The target is the YubB ferredoxin-like domain-containing protein from Sphingomonadales.

Target sequence: MADHFIQGSFAFTCSIAEAALIEEAWQLAADLMGDFKPAPLSDELLAVFPPTIANNPISGFTAIFDDTNFPDFGADIRVESSTDDPMTSSVTIYSTIDFQPWPIAGLIQRCCQSSLAIAPVGFDWSFTCTKPYLDSFGGGWCAVFPDRIEIEFTREALSKALEGGIS

Starting nanobody, numbered sequentially along its chain: EVQLLESGGGEVQPGGSLRLSCAASGFTFSDYIMSWYRQAPGKQREWVSHIEDGGYIRYAESVKGRFTISRDNAKNTLYLQMSSLRAEDTAVYYCARRDINTFPPDLVWGQGTLVTVKP

Co-folded model of the target and the binder:
């Protein structure tokens, strides 16, 4: 029996305030996954995730996930003071099982506008299989900008390269 | 023009099975993530499953173990095999093409097919 994995590990630097927003958002996802009623959202989190459904304060946040009823980043987070600048934080996001690039990219974009204005954040991931099945290997990469997120998958890039050749 | 045409909906008893199909045209099918969504009466449209070309598949937690998504790139067709159907699965099911280069995803929708699970 084959197992499939999505794996990623990356770090980036942001302000202490931006890291606090990311930590609050991560805790909100964990509370919702555990069927706990979350604490009232901070004004700051509501500002970056304004509700998309009337009378549903979390609807802006859950909208970044495919399954809005099961908001799972599929990854762990670690926040530490940056070694280069104590006024910034180093945020590490990592998974060897079910890394979710789409909501992770969306979270960074929403929470880290000031830091993204200075430098974009990039990361990659792989998907693998315990058996050498056709089409079970690949990956992708992401670049997060203040105004857009660019995501490319290795299979899409390969398919486009093959179509761009002689027909 | 991009077209997505769903079929296979109908009425079924609880515990029953249905297979939905989505015929795609007007684009290179294998270049896109294909998805199923559903919308129950009075509720927001919700994601059910997606499949990337190359086999990576995800399901909503509410359907894991009961639904199976598949695609046949040679026929430009997306499938959803539904089993162990429950009353809460009653919804209009939509095929969607998902642009893999954008976030939030830019989706192109089909017209939908109704699934009704009746006691």
């Amino acid at each position: 029996m084959a197992d499939h994995f999505i794996q990623g590990s990356f770090a980036f630097t942001c302000s202490i305030a931006e890291a606090a927003l990311i930590e609050e958002a991560w805790q909100l996802a964990a509370d919702l996954m555990g069927d706990f009623k979350p604490a009232p959202l901070s004004d700051e989190l509501l500002a970056v995730f304004p509700p998309t459904i009337a009378n549903n304060p979390i609807s802006g946040f859950t909208a970044i996930f495919d399954d809005t009823n099961f908001p799972d980043f599929g990854a762990d987070i670690r926040v530490e003071s940056s070694t280069d600048d104590p006024m910034t934080s180093s945020v590490t996001i990592y998974s060897t099982i079910d890394f979710q690039p789409w909501p992770i990219a969306g979270l960074i974009q929403r929470c880290c506008q000031s830091s993204l204005a200075i430098a974009p954040v990039g990361f990659d991931w792989s998907f693998t299989c315990t058996k050498p099945y056709l089409d079970s290997f690949g990956g992708g990469w992401c670049a997060v900008f203040p105004d857009r997120i660019e995501i490319e998958f290795t299979r899409e890039a390969l398919s486009k390269a093959l179509e761009g050749g002689i027909s | 023009e991009v077209q997505l045409l769903e079929s296979g909906g109908g009425e079924v008893q609880p515990g029953g099975s249905l297979r939905l199909s989505c015929a795609a045209s007007g684009f290179t099918f294998s270049d896109y993530i294909m998805s199923w969504y559903r919308q129950a009466p009075g509720k927001q449209r919700e994601w059910v499953s997606h499949i990337e070309d190359g086999g990576y598949i995800r399901y909503a937690e509410s359907v894991k173990g009961r639904f199976t998504i598949s695609r046949d790139n040679a026929k430009n067709t997306l499938y959803l095999q539904m089993s162990s159907l429950r009353a809460e699965d009653t919804a209009v099911y939509y095929c969607a093409r998902r642009d893999i280069n954008t976030f939030p995803p830019d989706l192109v929708w089909g017209q939908g097919t109704l699934v009704t699970v009746k006691p």

All structures and outcomes here are computed predictions, untested by experiment.

Problem. With the starting nanobody as the reference, what does E52I+Y56M do?

Solution. It is predicted to impair binding. In the reference's CDR2, E52 rests against target F153, while Y56 touches target I6 and hydrogen-bonds to target D98. Methionine cannot reproduce that hydroxyl bond, a possible cost, but the variant cannot be placed reliably.

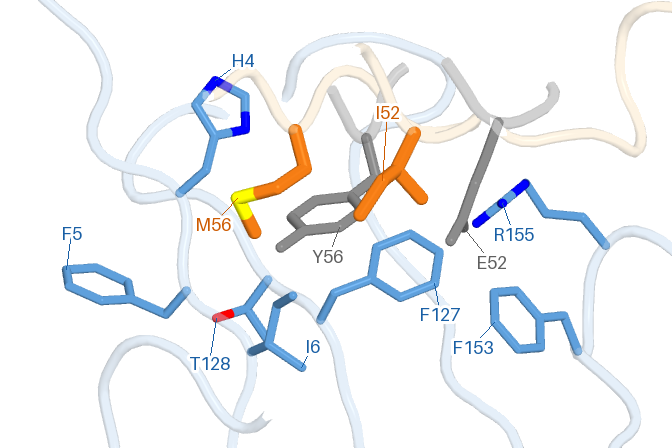
E52I+Y56M is shown near target I6 and F153, with old side chains gray, new ones orange and target residues blue. The close-ups each come from a single predicted structure, whose polar contacts are dashed; the description keeps to bonds found in a majority of the models.

Problem. How does D31Q+I100E fare?

Solution. This step is expected to reduce affinity. Binder D31 hydrogen-bonds to target S159, and binder I100 lies against target F153 and E156. The new pose is uncertain, but glutamate at 100 might repel target E156.

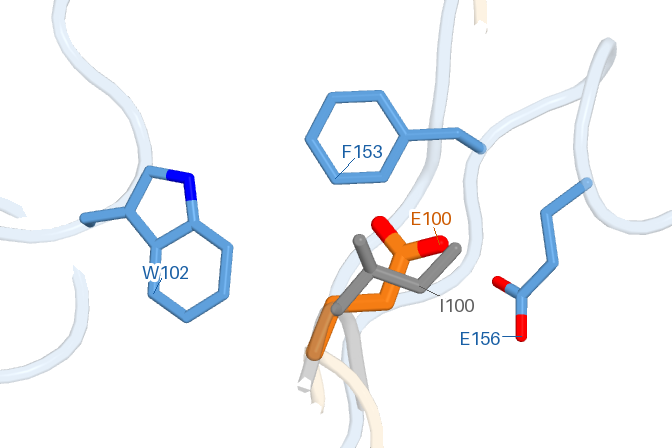
I100E is overlaid on the reference pose beside target W102, F153 and E156.

Problem. What follows from N101Y+T102I in CDR3?

Solution. The variant is expected to be a weaker binder. Binder N101 only grazes target I149 and I151, as binder T102 does target W102. With no dependable new pose, these faint contacts leave the result unexplained.

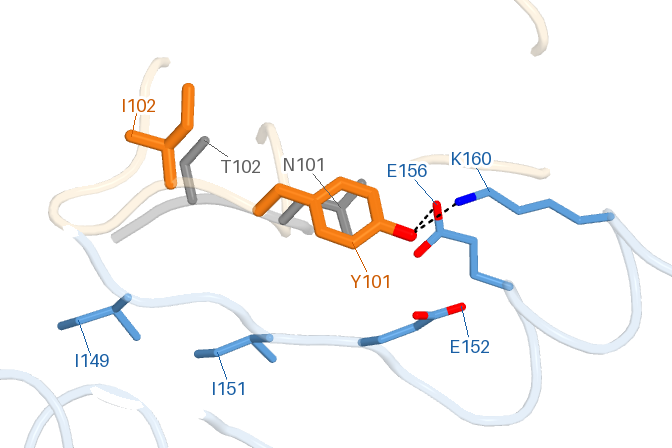
N101Y+T102I appears with target I149, I151 and E156.

Problem. What is the effect of E52Y+R58N?

Solution. The pair is predicted to diminish binding. Binder E52 touches target F153, while binder R58 forms a salt bridge with target D66 and a hydrogen bond with target Q100. Short, neutral asparagine cannot keep the bridge, a plausible cause, though the new contacts are unresolved.

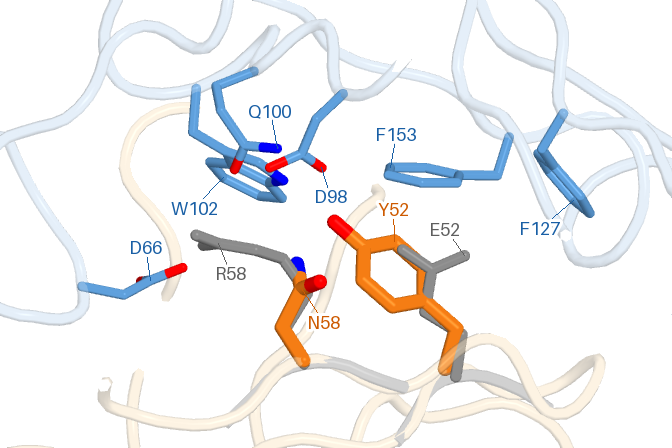
E52Y+R58N is overlaid on the reference pose near target D66, Q100 and F153.

Problem. How does D31S+I100P compare with the reference?

Solution. The modelled interface deteriorates, and no trustworthy pose emerges. Proline may distort CDR3 where I100 meets target F153 and E156, but serine could also disturb the bond to target S159.

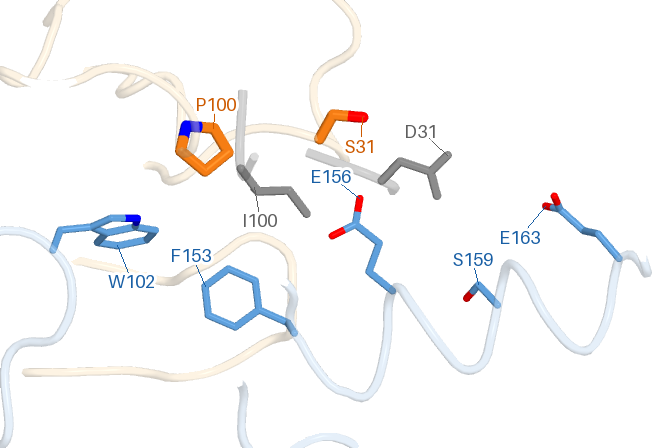
D31S+I100P is shown with target F153, E156 and S159.

Problem. What happens with D31H+R58N?

Solution. This step is predicted to impair binding. The binder's placement is unclear, but losing the arginine's salt bridge to target D66 is again a suspect, inseparable from the replacement near target S159.

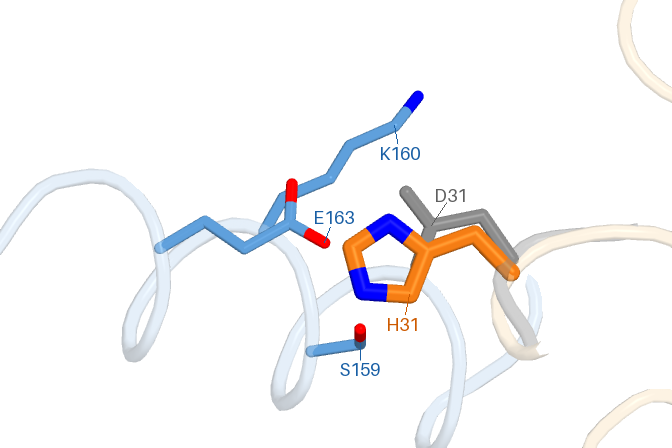
D31H is overlaid on the reference pose near target S159, K160 and E163.

Problem. What does D31K+N101S do?

Solution. It is expected to reduce affinity. Binder D31 sits near the similarly charged target E163, so lysine looks sensible, and binder N101 has little contact to lose. Those contacts do not explain the outcome, and no reliable new ones are available.

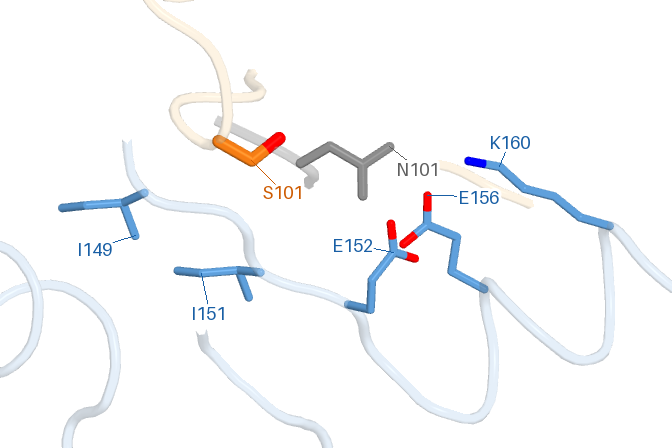
N101S is overlaid on the reference pose beside target I149 and I151.

Problem. How does D31S+G55W fare?

Solution. It is predicted to improve binding and becomes the reference. Binder G55 merely brushes target D135, whereas tryptophan covers target F127, D135 and S136. Serine gives up the bond to target S159 but removes a negative charge near target E163. Binder D53 gains a salt bridge to target R155, and binder Y56 trades its bond to target D98 for packing against target W102 and F153. Added aromatic burial probably helps, though neither replacement is isolated.

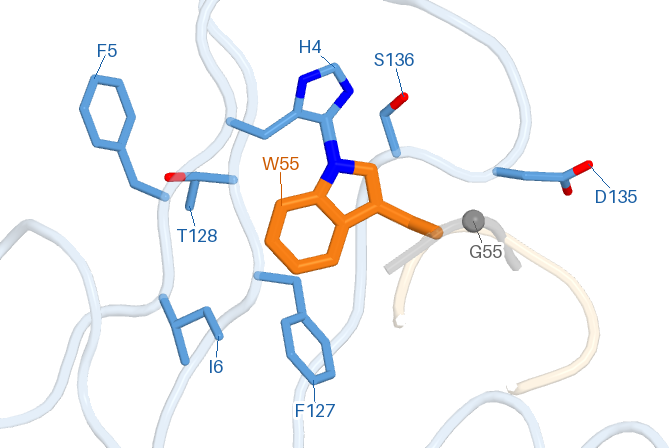
G55W appears with target F127, D135 and S136.

Problem. What comes of adding E52Y+I100L?

Solution. The modelled interface improves greatly, making this the new reference. Binder position 52 keeps target F153 but releases R155, and position 100 keeps target F153 and E156 but releases W102. Binder W55 now reaches target F153, and binder N101 hydrogen-bonds to the backbone of target I151. The benefit may therefore come from better seating of the loops.

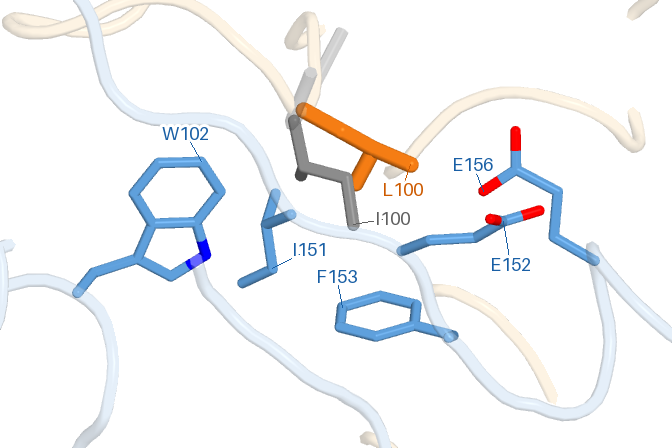
I100L is shown beside target W102, F153 and E156.

Problem. What is the effect of I33L+F103P?

Solution. This step is expected to reduce affinity sharply. Binder F103 nestles against target I64, G106 and I149, while proline meets target R148 instead. Binder L33 and L100 gain contact with target W102, but binder W55 leaves target F153. Vacating the hydrophobic patch likely outweighs the gains.

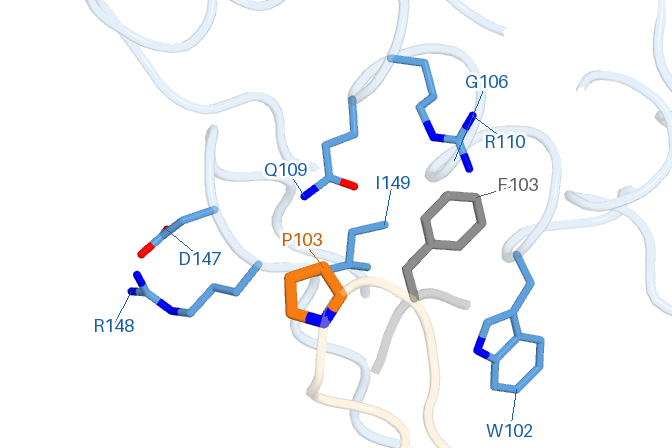
F103P appears with target G106, R148 and I149.

Problem. What happens with G54D+T102V?

Solution. The variant is expected to be a much weaker binder. Aspartate puts a negative charge beside target D135, which glycine only skims, suggesting repulsion. Valine loses threonine's light touch on target W102 and I149, and binder W55 slips off target F153.

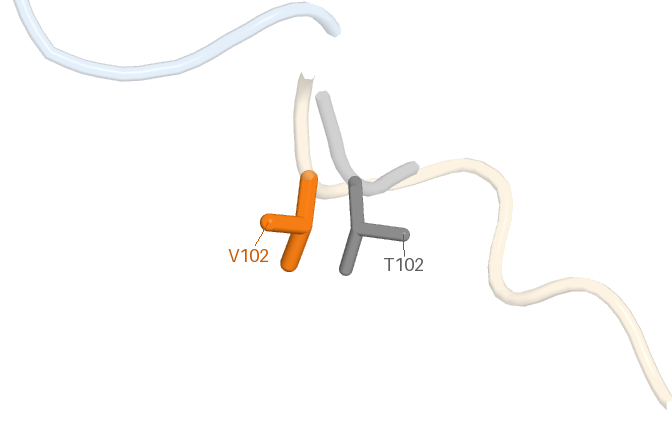
T102V is shown with no target residue close enough to draw.

Problem. How does G54S+N101L compare?

Solution. It is predicted to diminish binding. Serine adds a hydrogen bond to the backbone of target D135, but leucine's nonpolar side chain cannot keep asparagine's bond to the backbone of target I151. The trade may be poor, or glycine's flexibility may matter.

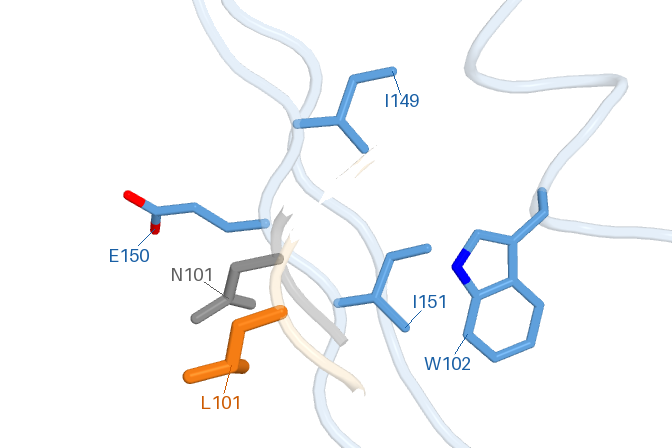
N101L appears beside target I149, E150 and I151.

Problem. What follows from R58Y+T102V?

Solution. The modelled interface deteriorates markedly. In this reference, binder R58 pairs with target D98 and hydrogen-bonds to target Q100; tyrosine offers only packing against target I6 and Q100. Binder position 102 stays peripheral, and binder E46 loses its bond to target N69. The missing positive charge is a likely contributor.

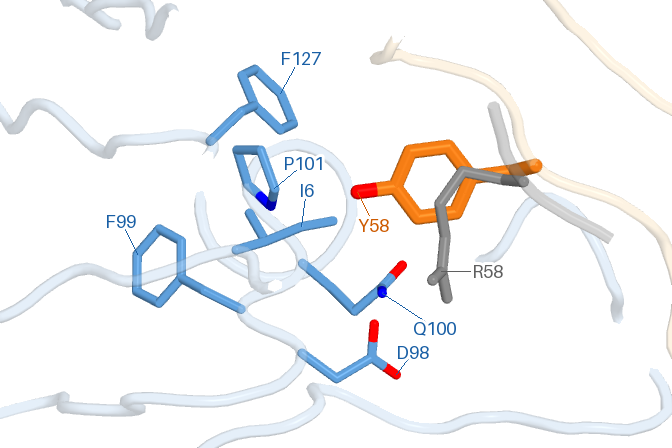
R58Y is shown with target I6, D98 and Q100.

Problem. What does Y52H+R58H do?

Solution. It is predicted to impair binding severely. Binder H52 retains target F153 and bonds to target E156, but H58 scarcely reaches target D98 and Q100. Binder H50 and L100 pick up target D66 and W102 respectively, while the bonds to target N69 and I151 disappear. Shorter and mostly neutral, histidine seems a poor substitute for arginine.

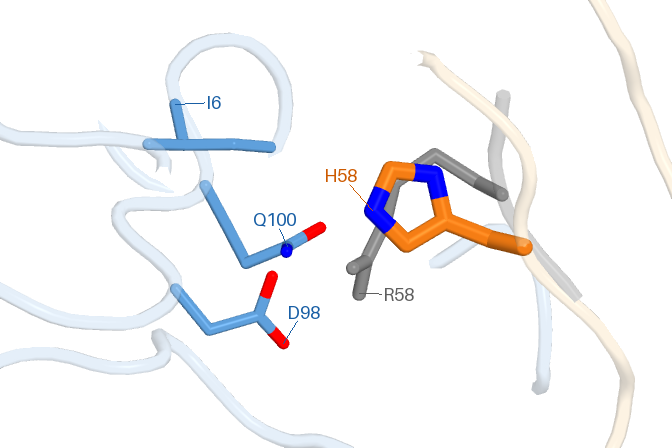
R58H appears near target I6, D98 and Q100.

Problem. How does N101R+F103M fare?

Solution. The pair is expected to reduce affinity. Arginine forfeits the backbone bond to target I151. Methionine keeps target G106 and I149 but exchanges I64 for W102. Binder W55 also gains target H4 while losing target F153 and R155, so several losses could contribute.

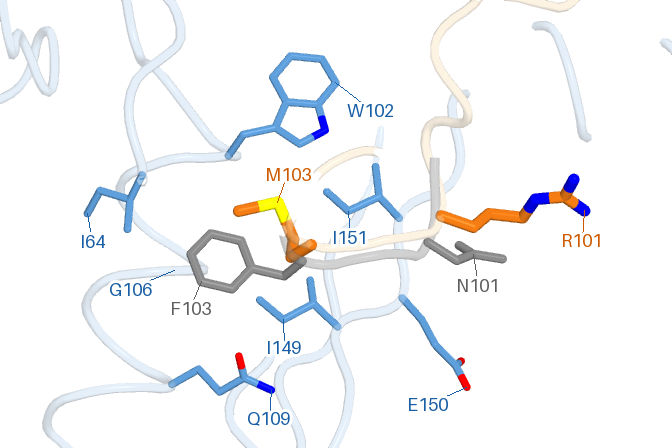
N101R+F103M is shown with target I64, W102, I149 and I151.

Problem. What is the effect of G54F+R58S?

Solution. This step is predicted to diminish binding. Phenylalanine leans on target D135 more fully than glycine, but serine makes no lasting contact. Abandoning arginine's links to target D98 and Q100 plausibly costs more than the ring returns.

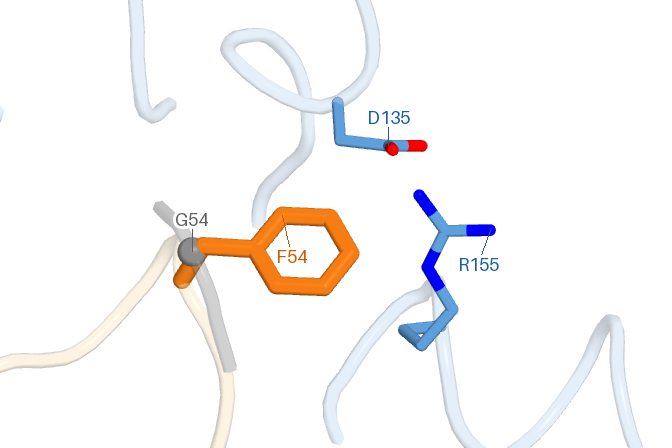
G54F appears beside target D135 and R155.

Problem. What happens with D53Y+W55Y?

Solution. It is expected to enhance affinity and becomes the reference. Binder Y53 exchanges the salt bridge to target R155 for hydrogen bonds and packing with target D135 and R155. Binder Y55 relinquishes those residues, keeps target F127, S136, G138 and F153, and adds F137. Binder Y52 gains target R155, and binder R58 pairs with target D66 again. The new tyrosines appear to share a surface that suits both rings and hydroxyls.

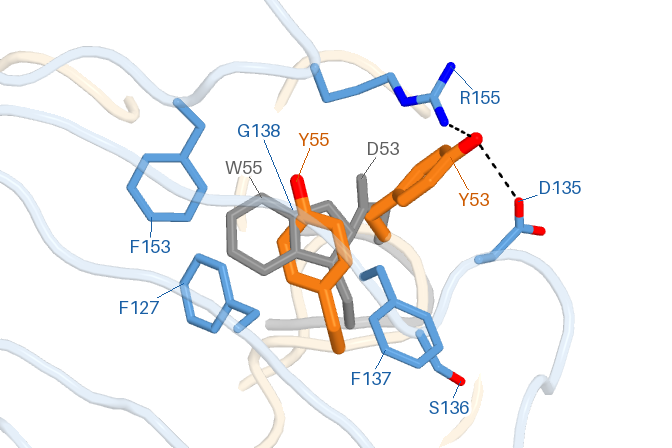
D53Y+W55Y is shown with target F127, D135, F137 and R155.

The best design carries D31S+E52Y+D53Y+G55Y+I100L and is expected to be a much stronger binder than the start.

Final sequence: EVQLLESGGGEVQPGGSLRLSCAASGFTFSSYIMSWYRQAPGKQREWVSHIYYGYYIRYAESVKGRFTISRDNAKNTLYLQMSSLRAEDTAVYYCARRDLNTFPPDLVWGQGTLVTVKP

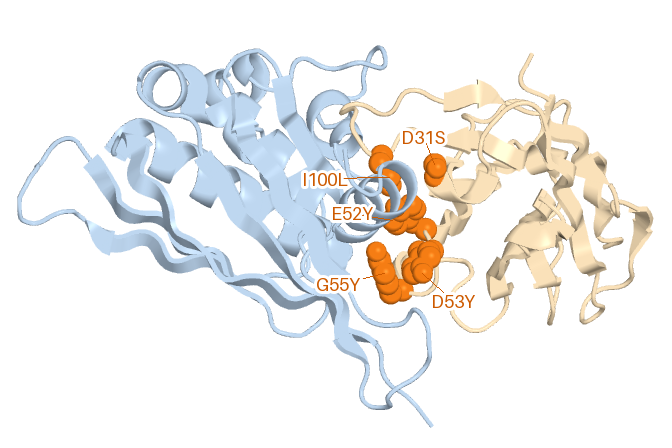
The final complex shows the target in pale blue and the binder in pale orange, with changed side chains as orange spheres.

The predictions favor an aromatic CDR2, with tyrosines at binder 52, 53, 55 and 56 spread over target F127, D135, F153 and R155. They also favor long, positive arginine at binder 58, which joins binder R98 at the acidic target D66. In CDR3, the preferred set is leucine at 100 against target E156, asparagine at 101 bonding to the backbone of target I151, and phenylalanine at 103 against target I64, W102, G106 and I149. Binder framework residues E46, W47 and E61 hold the target loop from D66 to F70, although they, like R98, are never varied.

Because the replacements come in pairs, single-position lessons remain inferences. The predictions lean against replacing binder R58, N101, F103 or G54, putting proline at binder 100 or 103, and adding acidic side chains beside target D135 or E156.